# Variants of a nanobody designed against a cyanobacterial nucleotidyltransferase domain

The starting design is a 120-residue nanobody (VHH) that sets all three CDR loops against a nucleotidyltransferase domain-containing protein from Cyanophyceae. Every structure and binding effect here is computed, not measured.

Target sequence: MNSSQLKPILQKLKQSLFGLYQDKLEAIILYGSQARGDAKEFSDIDILVILKRQINPYQEIDKTSNIIYEICQEYDVLISRHFISAENFETTNTPFIHNVKKEGIYL

Starting nanobody: EVQLVESGGGLVQPGGSLRLSCAASGFLFFLADMHWVRQAPGKGLEWIGRIVGTVLKAYAPSLKSLVTISRDNSKNTLYLQMNSLRAEDTATYYCVRVEQVTLRDIEEHWGQGTTVTVSS

Here is the predicted structure of the unmutated complex.
């Protein structure tokens, strides 16, 4: 997916997540093939949502399901989302978090 | 139109402290990737640090213990707190908004800078 196709989707996603989380929202990071620029046709849009306080990731997935579904239907895309607290993002040393910090793009 | 206006510079004595401000307008400041950069007379640009949101911060290793970046989203204002100032901190200080949609689409918006002079 090229930059002109990706920009409106990411803007809508940012606005929708801000509307839901408001002050709890710390950051949204695009990672994976879309961030690297090597995405193939129908590659997922991979995002990491960082919230200010400790969270239950399964509850946050449920809370965002309608927002994500509506964007996916409107733009004919697949969005894969992951959630982490700001504290855990800064302190976690997994390969996943390392790669997000290396290649990720703050939205 | 994006506008960034730095203020709070001036003359300070060695060992002093100073808080710089950057008033932002013309964009959604809320999650903006904001940076501080400085340029000493006759030197190149030196990155100081960045903030995303209100918690996620990064600093140049040499400055990490001397500076703190913060923001007040209700006032659309970015701050740089500098402590234990030294003559080598004499510079023009700029706030910079970095907008990156993909690795290839980067937009930078710079303020005009505020000058800090550390002198006896």
């Amino acid at each position: 997916m090229n930059s002109s196709q990706l920009k409106p989707i990411l803007q809508k996603l940012k606005q929708s997540l801000f509307g839901l989380y408001q002050d709890k929202l710390e950051a949204i990071i695009l990672y994976g093939s879309q961030a690297r620029g090597d995405a193939k046709e129908f590659s997922d849009i991979d995002i990491l949502v960082i919230l200010k306080r400790q969270i239950n990731p399964y509850q946050e997935i449920d809370k965002t399901s309608n927002i994500i579904y509506e964007i996916c239907q409107e733009y004919d895309v697949l969005i894969s989302r992951h959630f982490i607290s700001a504290e855990n993002f800064e302190t976690t040393n997994t390969p996943f978090i390392h790669n997000v910090k290396k290649e990720g793009i703050y939205l | 139109e994006v506008q960034l206006v730095e203020s709070g510079g001036g003359l300070v004595q060695p060992g002093g402290s100073l808080r710089l401000s950057c008033a932002a307008s013309g964009f959604l400041f809320f999650l903006a990737d904001m940076h501080w950069v400085r340029q000493a007379p006759g030197k190149g640009l030196e990155w100081i640090g960045r903030i995303v949101g209100t918690v996620l911060k990064a600093y140049a290793p040499s400055l990490k213990s001397l500076v703190t970046i913060s923001r007040d989203n209700s006032k659309n204002t970015l701050y740089l707190q500098m402590n234990s100032l030294r003559a080598e901190d004499t510079a023009t200080y700029y706030c910079v908004r970095v907008e990156q949609v993909t690795l290839r689409d980067i937009e930078e918006h710079w303020g005009q800078g505020t000058t800090v002079t550390v002198s006896s």

Numbering runs sequentially along each chain, not by an antibody scheme. In CDR1, F30 lies against target F18, and L31 against target K14 and L25. In CDR2, T54, V55 and L56 make backbone hydrogen bonds to target E26, a strand residue, while R50 and V52 rest on target Y106. CDR3 spans the target's S3 and K7, its A35 and R36, and its loop residue I105. All changes are in the nanobody, and each mutant is built on and compared with the best design so far.

1. Following V55W+T102L, predicted binding is greatly reduced. V55 in CDR2 sits against target E26 and T102 in CDR3 against target S3, but the mutant cannot be placed reliably. Tryptophan may be too bulky so near a backbone hydrogen bond, though either change could be responsible.

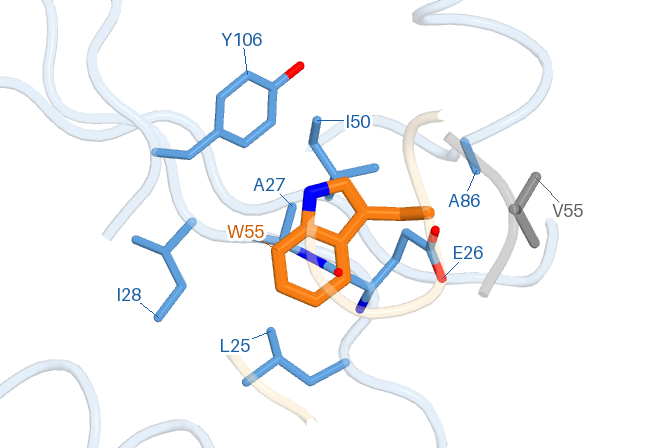
V55W, laid onto the earlier design's pose near target E26, A27 and A86, with the old side chain gray, the new one orange and target residues blue. Only one of the repeated predictions is pictured each time, with dashes for its possible hydrogen bonds; the discussion ignores those that don't recur across predictions.

2. With G53A, the nanobody may well bind far less avidly, going by the prediction. G53 in CDR2 only grazes target E26, yet adding a methyl group leaves no dependable pose. The loop may need glycine's small size or its unusual backbone angles.

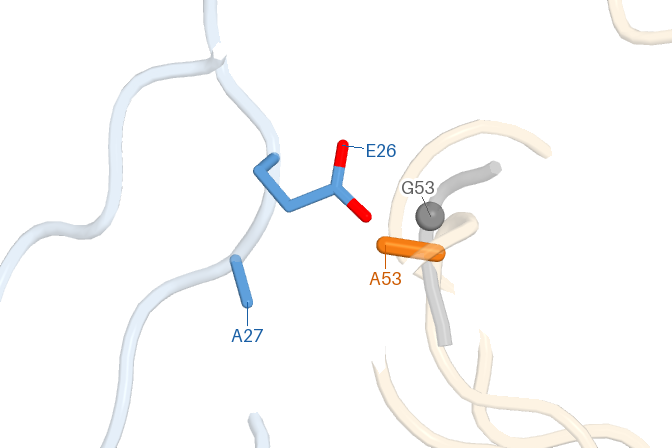
G53A beside target E26 and A27.

3. Probably, Q100I leaves the nanobody binding less tightly, as modelled. Q100 in CDR3 rests on target I105, and the mutant's placement is uncertain. Pairing two isoleucines sounds attractive, but a side chain branched near the backbone may fit less well than flexible glutamine.

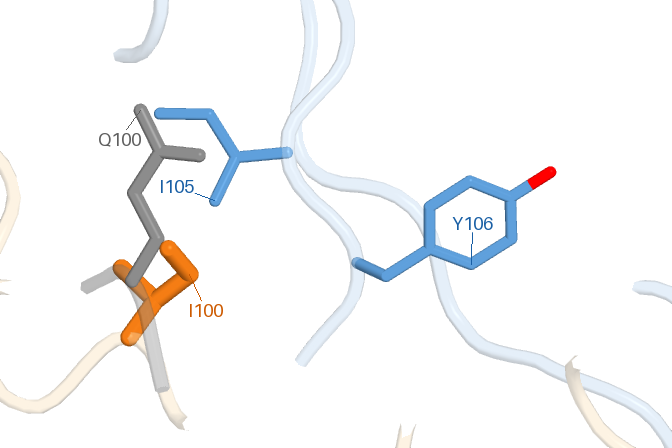
Q100I beside target I105 and Y106.

4. If F30N is applied, binding is predicted to go up. Asparagine keeps this CDR1 position against F18 on a target helix, and nanobody L28 now joins it there, perhaps because removing the ring lets the loop settle differently. There are apparent costs: nanobody T54 and L56 lose hydrogen bonds to target K52 and E26 respectively, L103 leaves target A35, and nanobody R97 nears the like-charged target K14. Still, this becomes the best design so far.

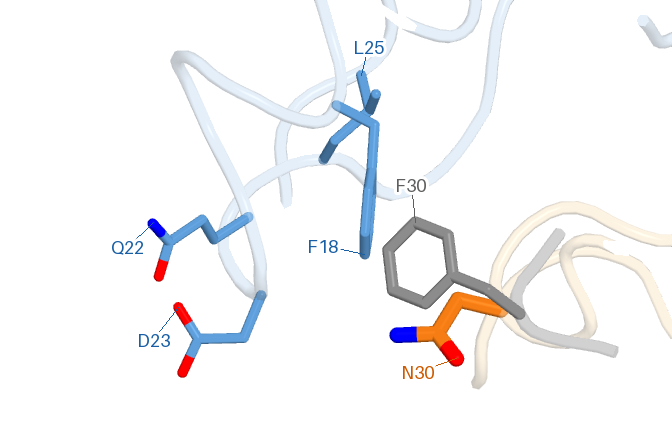
F30N near target F18, Q22 and L25.

5. Following V101I, predicted binding is essentially unaltered. V101 in CDR3 lies along the target helix at S3, L6 and K7. Isoleucine keeps the last two, and nanobody L103 gains contact with target R36. The site seems to accept either aliphatic residue, and valine stays.

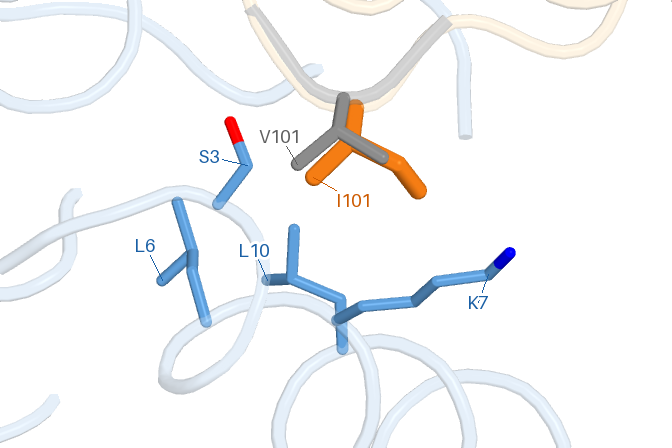
V101I among target S3, L6, K7 and L10.

6. With G53R, the nanobody may well bind much less avidly, the prediction suggests. Glycine's light touch on target E26 gives way to an uncertain pose. Arginine could in principle pair with that glutamate, but since alanine also fares badly, space or backbone shape probably matters more than charge.

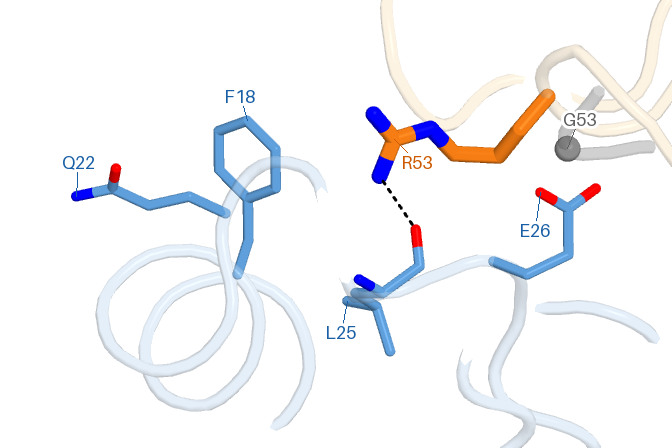
G53R near target F18, Q22, L25 and E26.

7. Probably, L56N leaves the modelled nanobody binding far less tightly. L56 in CDR2 nestles among target E26, F89, E90 and Y106, whereas the mutant has no trustworthy placement. Leucine presumably covers the aromatic rings and the glutamates' nonpolar stems in a way that polar asparagine cannot.

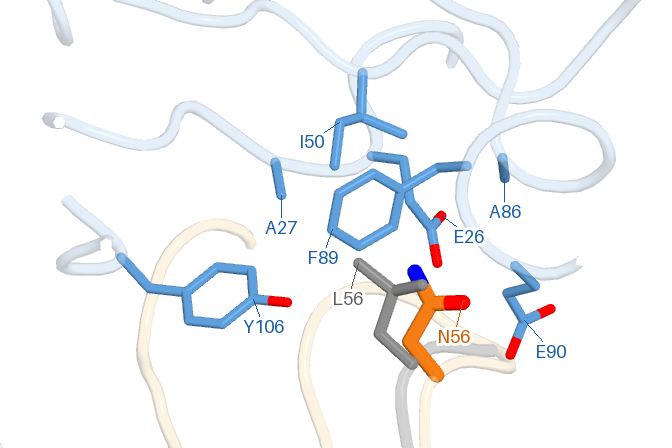
L56N, laid onto the earlier design's pose among target E26, F89, E90 and Y106.

8. If V55I+L103R is applied, binding is expected to go up sharply. In CDR2, I55 keeps valine's backbone hydrogen bond to target E26 and adds close contact with target E26, K52 and A86. Nanobody L56 regains its backbone bond to target E26 while leaving target Y106, and T54 trades a hydrogen bond with target E26 for one with target K52. In CDR3, L103 rests on target I105, whereas R103 lies against target R36 and hydrogen-bonds to its backbone. Fuller packing and the new polar contact could both help, and their shares cannot be separated. Both changes are carried forward.

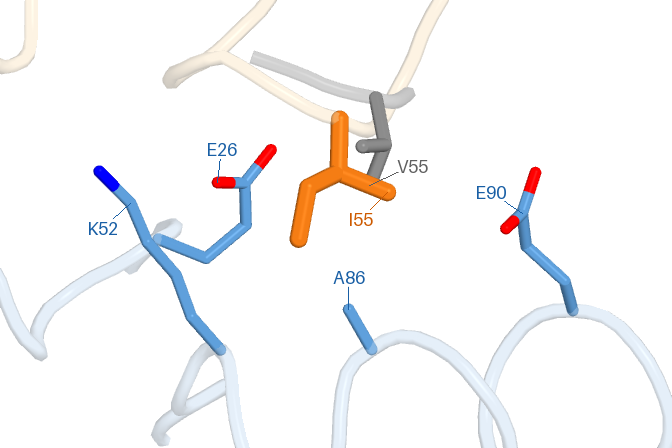
V55I among target E26, K52, A86 and E90.

9. Following T54N+R103V, computed binding is greatly reduced. T54 in CDR2 hydrogen-bonds to target E26 and K52, and R103 in CDR3 to the backbone of target R36, but no reliable complex emerges for the mutant. Valine's side chain cannot donate arginine's bond, and asparagine may sit poorly against the lysine, so either could contribute.

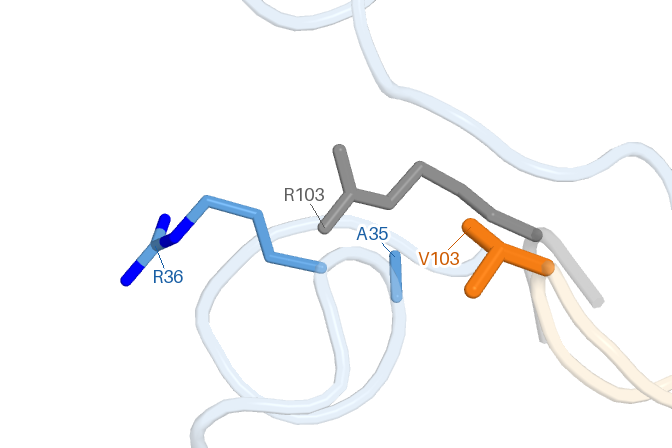
R103V beside target A35 and R36.

10. With R50Y, the modelled nanobody may well bind far less avidly. R50 in CDR2 now only brushes target Y106, and the mutant cannot be positioned with confidence. So light a contact does not explain the loss, though a rigid ring might disturb the neighbouring loops.

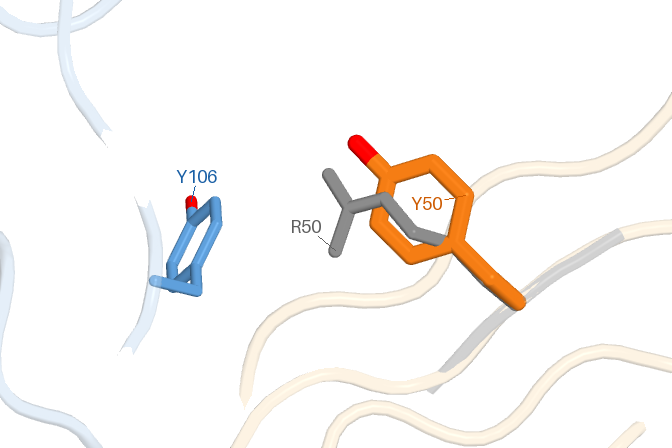
R50Y, laid onto the earlier design's pose beside target Y106.

11. Probably, T54E+T102I leaves the nanobody binding much less tightly, as computed. T54 bonds to target E26 and K52, while T102 skims target S3, Q34 and I105. The mutant's pose is unresolved. Glutamate could attract the target's K52 but might be repelled by its E26, and the isoleucine's part is unknown.

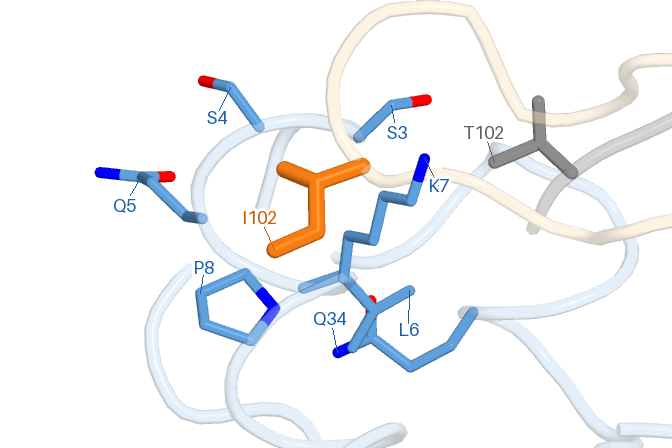
T102I, laid onto the earlier design's pose near target S3, L6, K7 and Q34.

12. If D33N+E99D is applied, predicted binding goes up. D33 in CDR1 has no consistent target contact, while N33 lightly meets target Y106. In CDR3, shortening E99 to aspartate moves a glancing contact from target Q11 to target K7. Nanobody R103 also loosens from target R36. These contacts do not explain the gain, although removing a negative charge or adjusting loop shape might. The pair joins the best design so far.

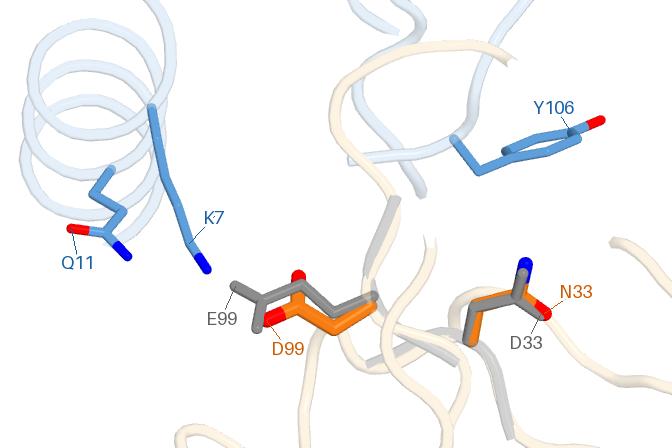
E99D and D33N with target K7, Q11 and Y106.

13. Following R103P, predicted binding is about the same. R103 by now only skirts target A35, R36, E103 and I105. Proline fits closely against target L30, A35 and I105, and nanobody T102 reaches target L6. The added nonpolar contact may simply offset what arginine offers, and R103 stays.

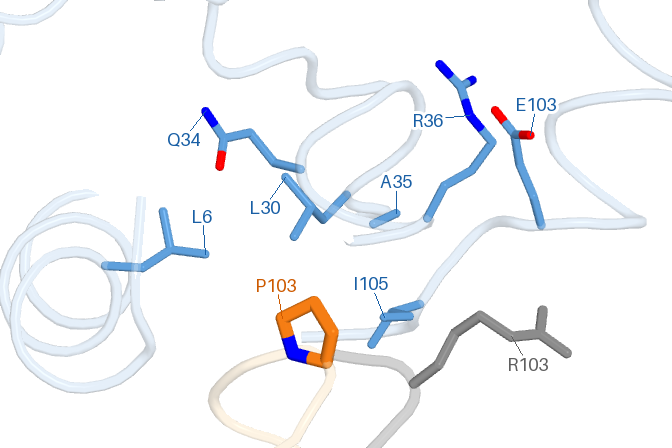
R103P among target L30, A35, R36 and I105.

14. With T54S+T102L, the nanobody may well bind less avidly in the prediction. Serine keeps the hydrogen bonds to target E26 and K52 but loses threonine's snug fit against the lysine. L102 presses on target S3 and L6, which T102 only grazes. The missing methyl at position 54 may matter, or leucine may strain CDR3 despite its closer contact.

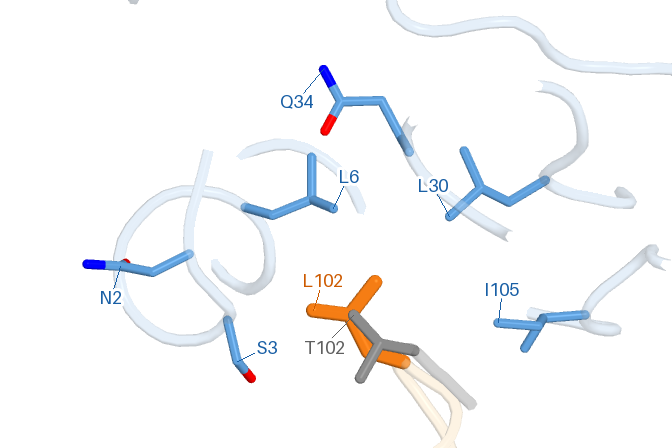
T102L near target S3, L6, Q34 and I105.

15. Probably, N30V+V52R leaves the modelled nanobody binding far less tightly. Position 30 in CDR1 still meets target F18, position 52 in CDR2 still meets target Y106, and nanobody N33 even gains a hydrogen bond to that tyrosine's backbone. The contacts do not account for the drop. One possibility is the cost of confining a charged arginine near the nanobody's own R50.

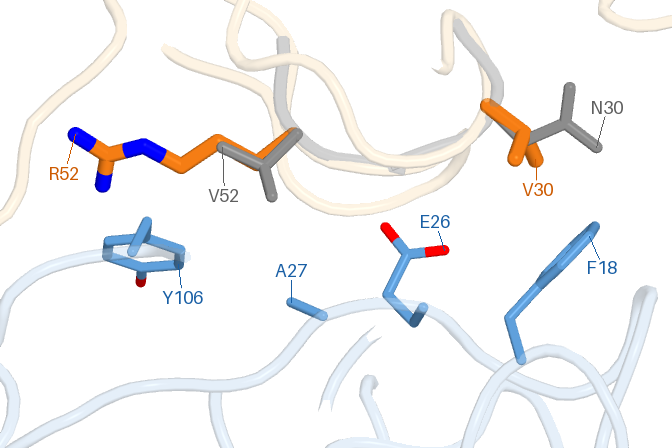
V52R and N30V with target F18, E26 and Y106.

16. If L28M+L56H is applied, binding is expected to go down steeply. L28 in CDR1 leans on target F18, and L56 sits among target E26, I50, F89 and E90, but the mutant has no convincing pose. The L56N result makes a polar residue at position 56 the likelier cause, though methionine is not tested alone.

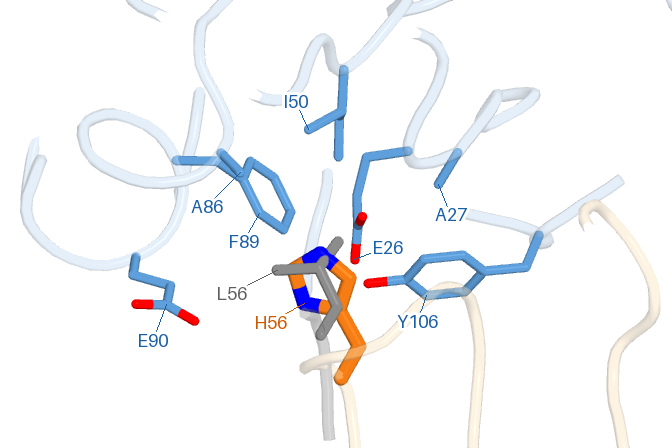
L56H among target E26, I50, F89 and E90.

17. Following N33H+R50K, predicted binding is reduced. Histidine in CDR1 lies more firmly on target Y106 than asparagine does, while lysine in CDR2 brushes it as arginine does. Nanobody R103 gains a hydrogen bond to the backbone of target A35, but L31 loses close contact with target L25, and D105 with target S3. A local gain may be unseating other parts of the interface, and neither change is kept.

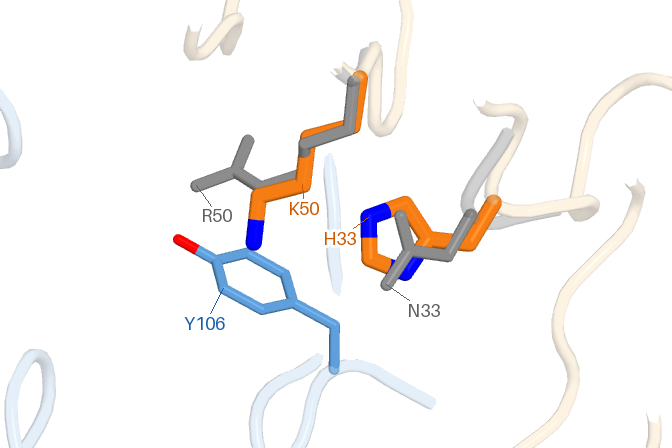
N33H and R50K beside target Y106.

The top-ranked variant is mutant 12, carrying F30N+D33N+V55I+E99D+L103R. It is predicted to bind far better than the start, and its interface is modelled with confidence.

Final nanobody: EVQLVESGGGLVQPGGSLRLSCAASGFLFNLANMHWVRQAPGKGLEWIGRIVGTILKAYAPSLKSLVTISRDNSKNTLYLQMNSLRAEDTATYYCVRVDQVTRRDIEEHWGQGTTVTVSS

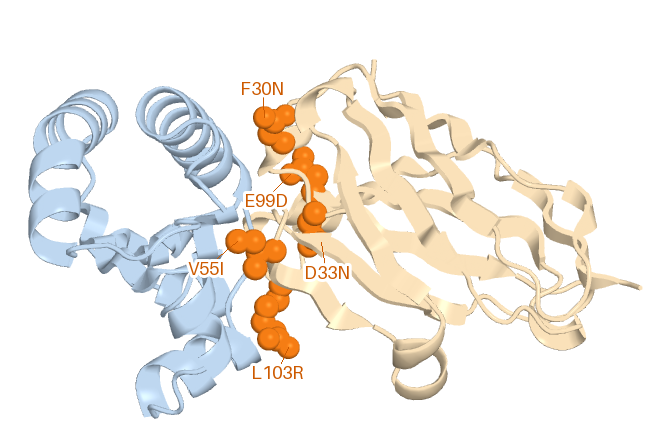
The final complex, with the target pale blue, the nanobody pale orange and the side chains that differ from the start as orange spheres.

So what does this target want? The predictions favor a CDR2 that holds target E26 through backbone hydrogen bonds from positions 54 to 56. That goes with glycine at 53, threonine at 54 against target K52, an aliphatic residue such as isoleucine at 55, and leucine at 56 against target I50, F89 and E90. Nearby, valine at 52 covers target Y106. In CDR1, L28, N30 and L31 gather around target F18, with asparagine preferred to phenylalanine at 30.

In CDR3, the favored arrangement has Q100 on target I105 and valine or isoleucine at 101 along target L6 and K7. Nanobody D105 hydrogen-bonds to target S3 and E107 forms a salt bridge with target K7, though neither is varied here. Position 103 accepts arginine or proline.

The clearest things to avoid are a larger residue at 53, a polar one at 56, tyrosine at 50 and isoleucine at 100. Replacing T54, enlarging T102 and putting arginine at 52 also look unfavorable, but that evidence comes only from paired changes. Extra contact alone is a poor guide, since several mutants gain some with no improvement in predicted binding.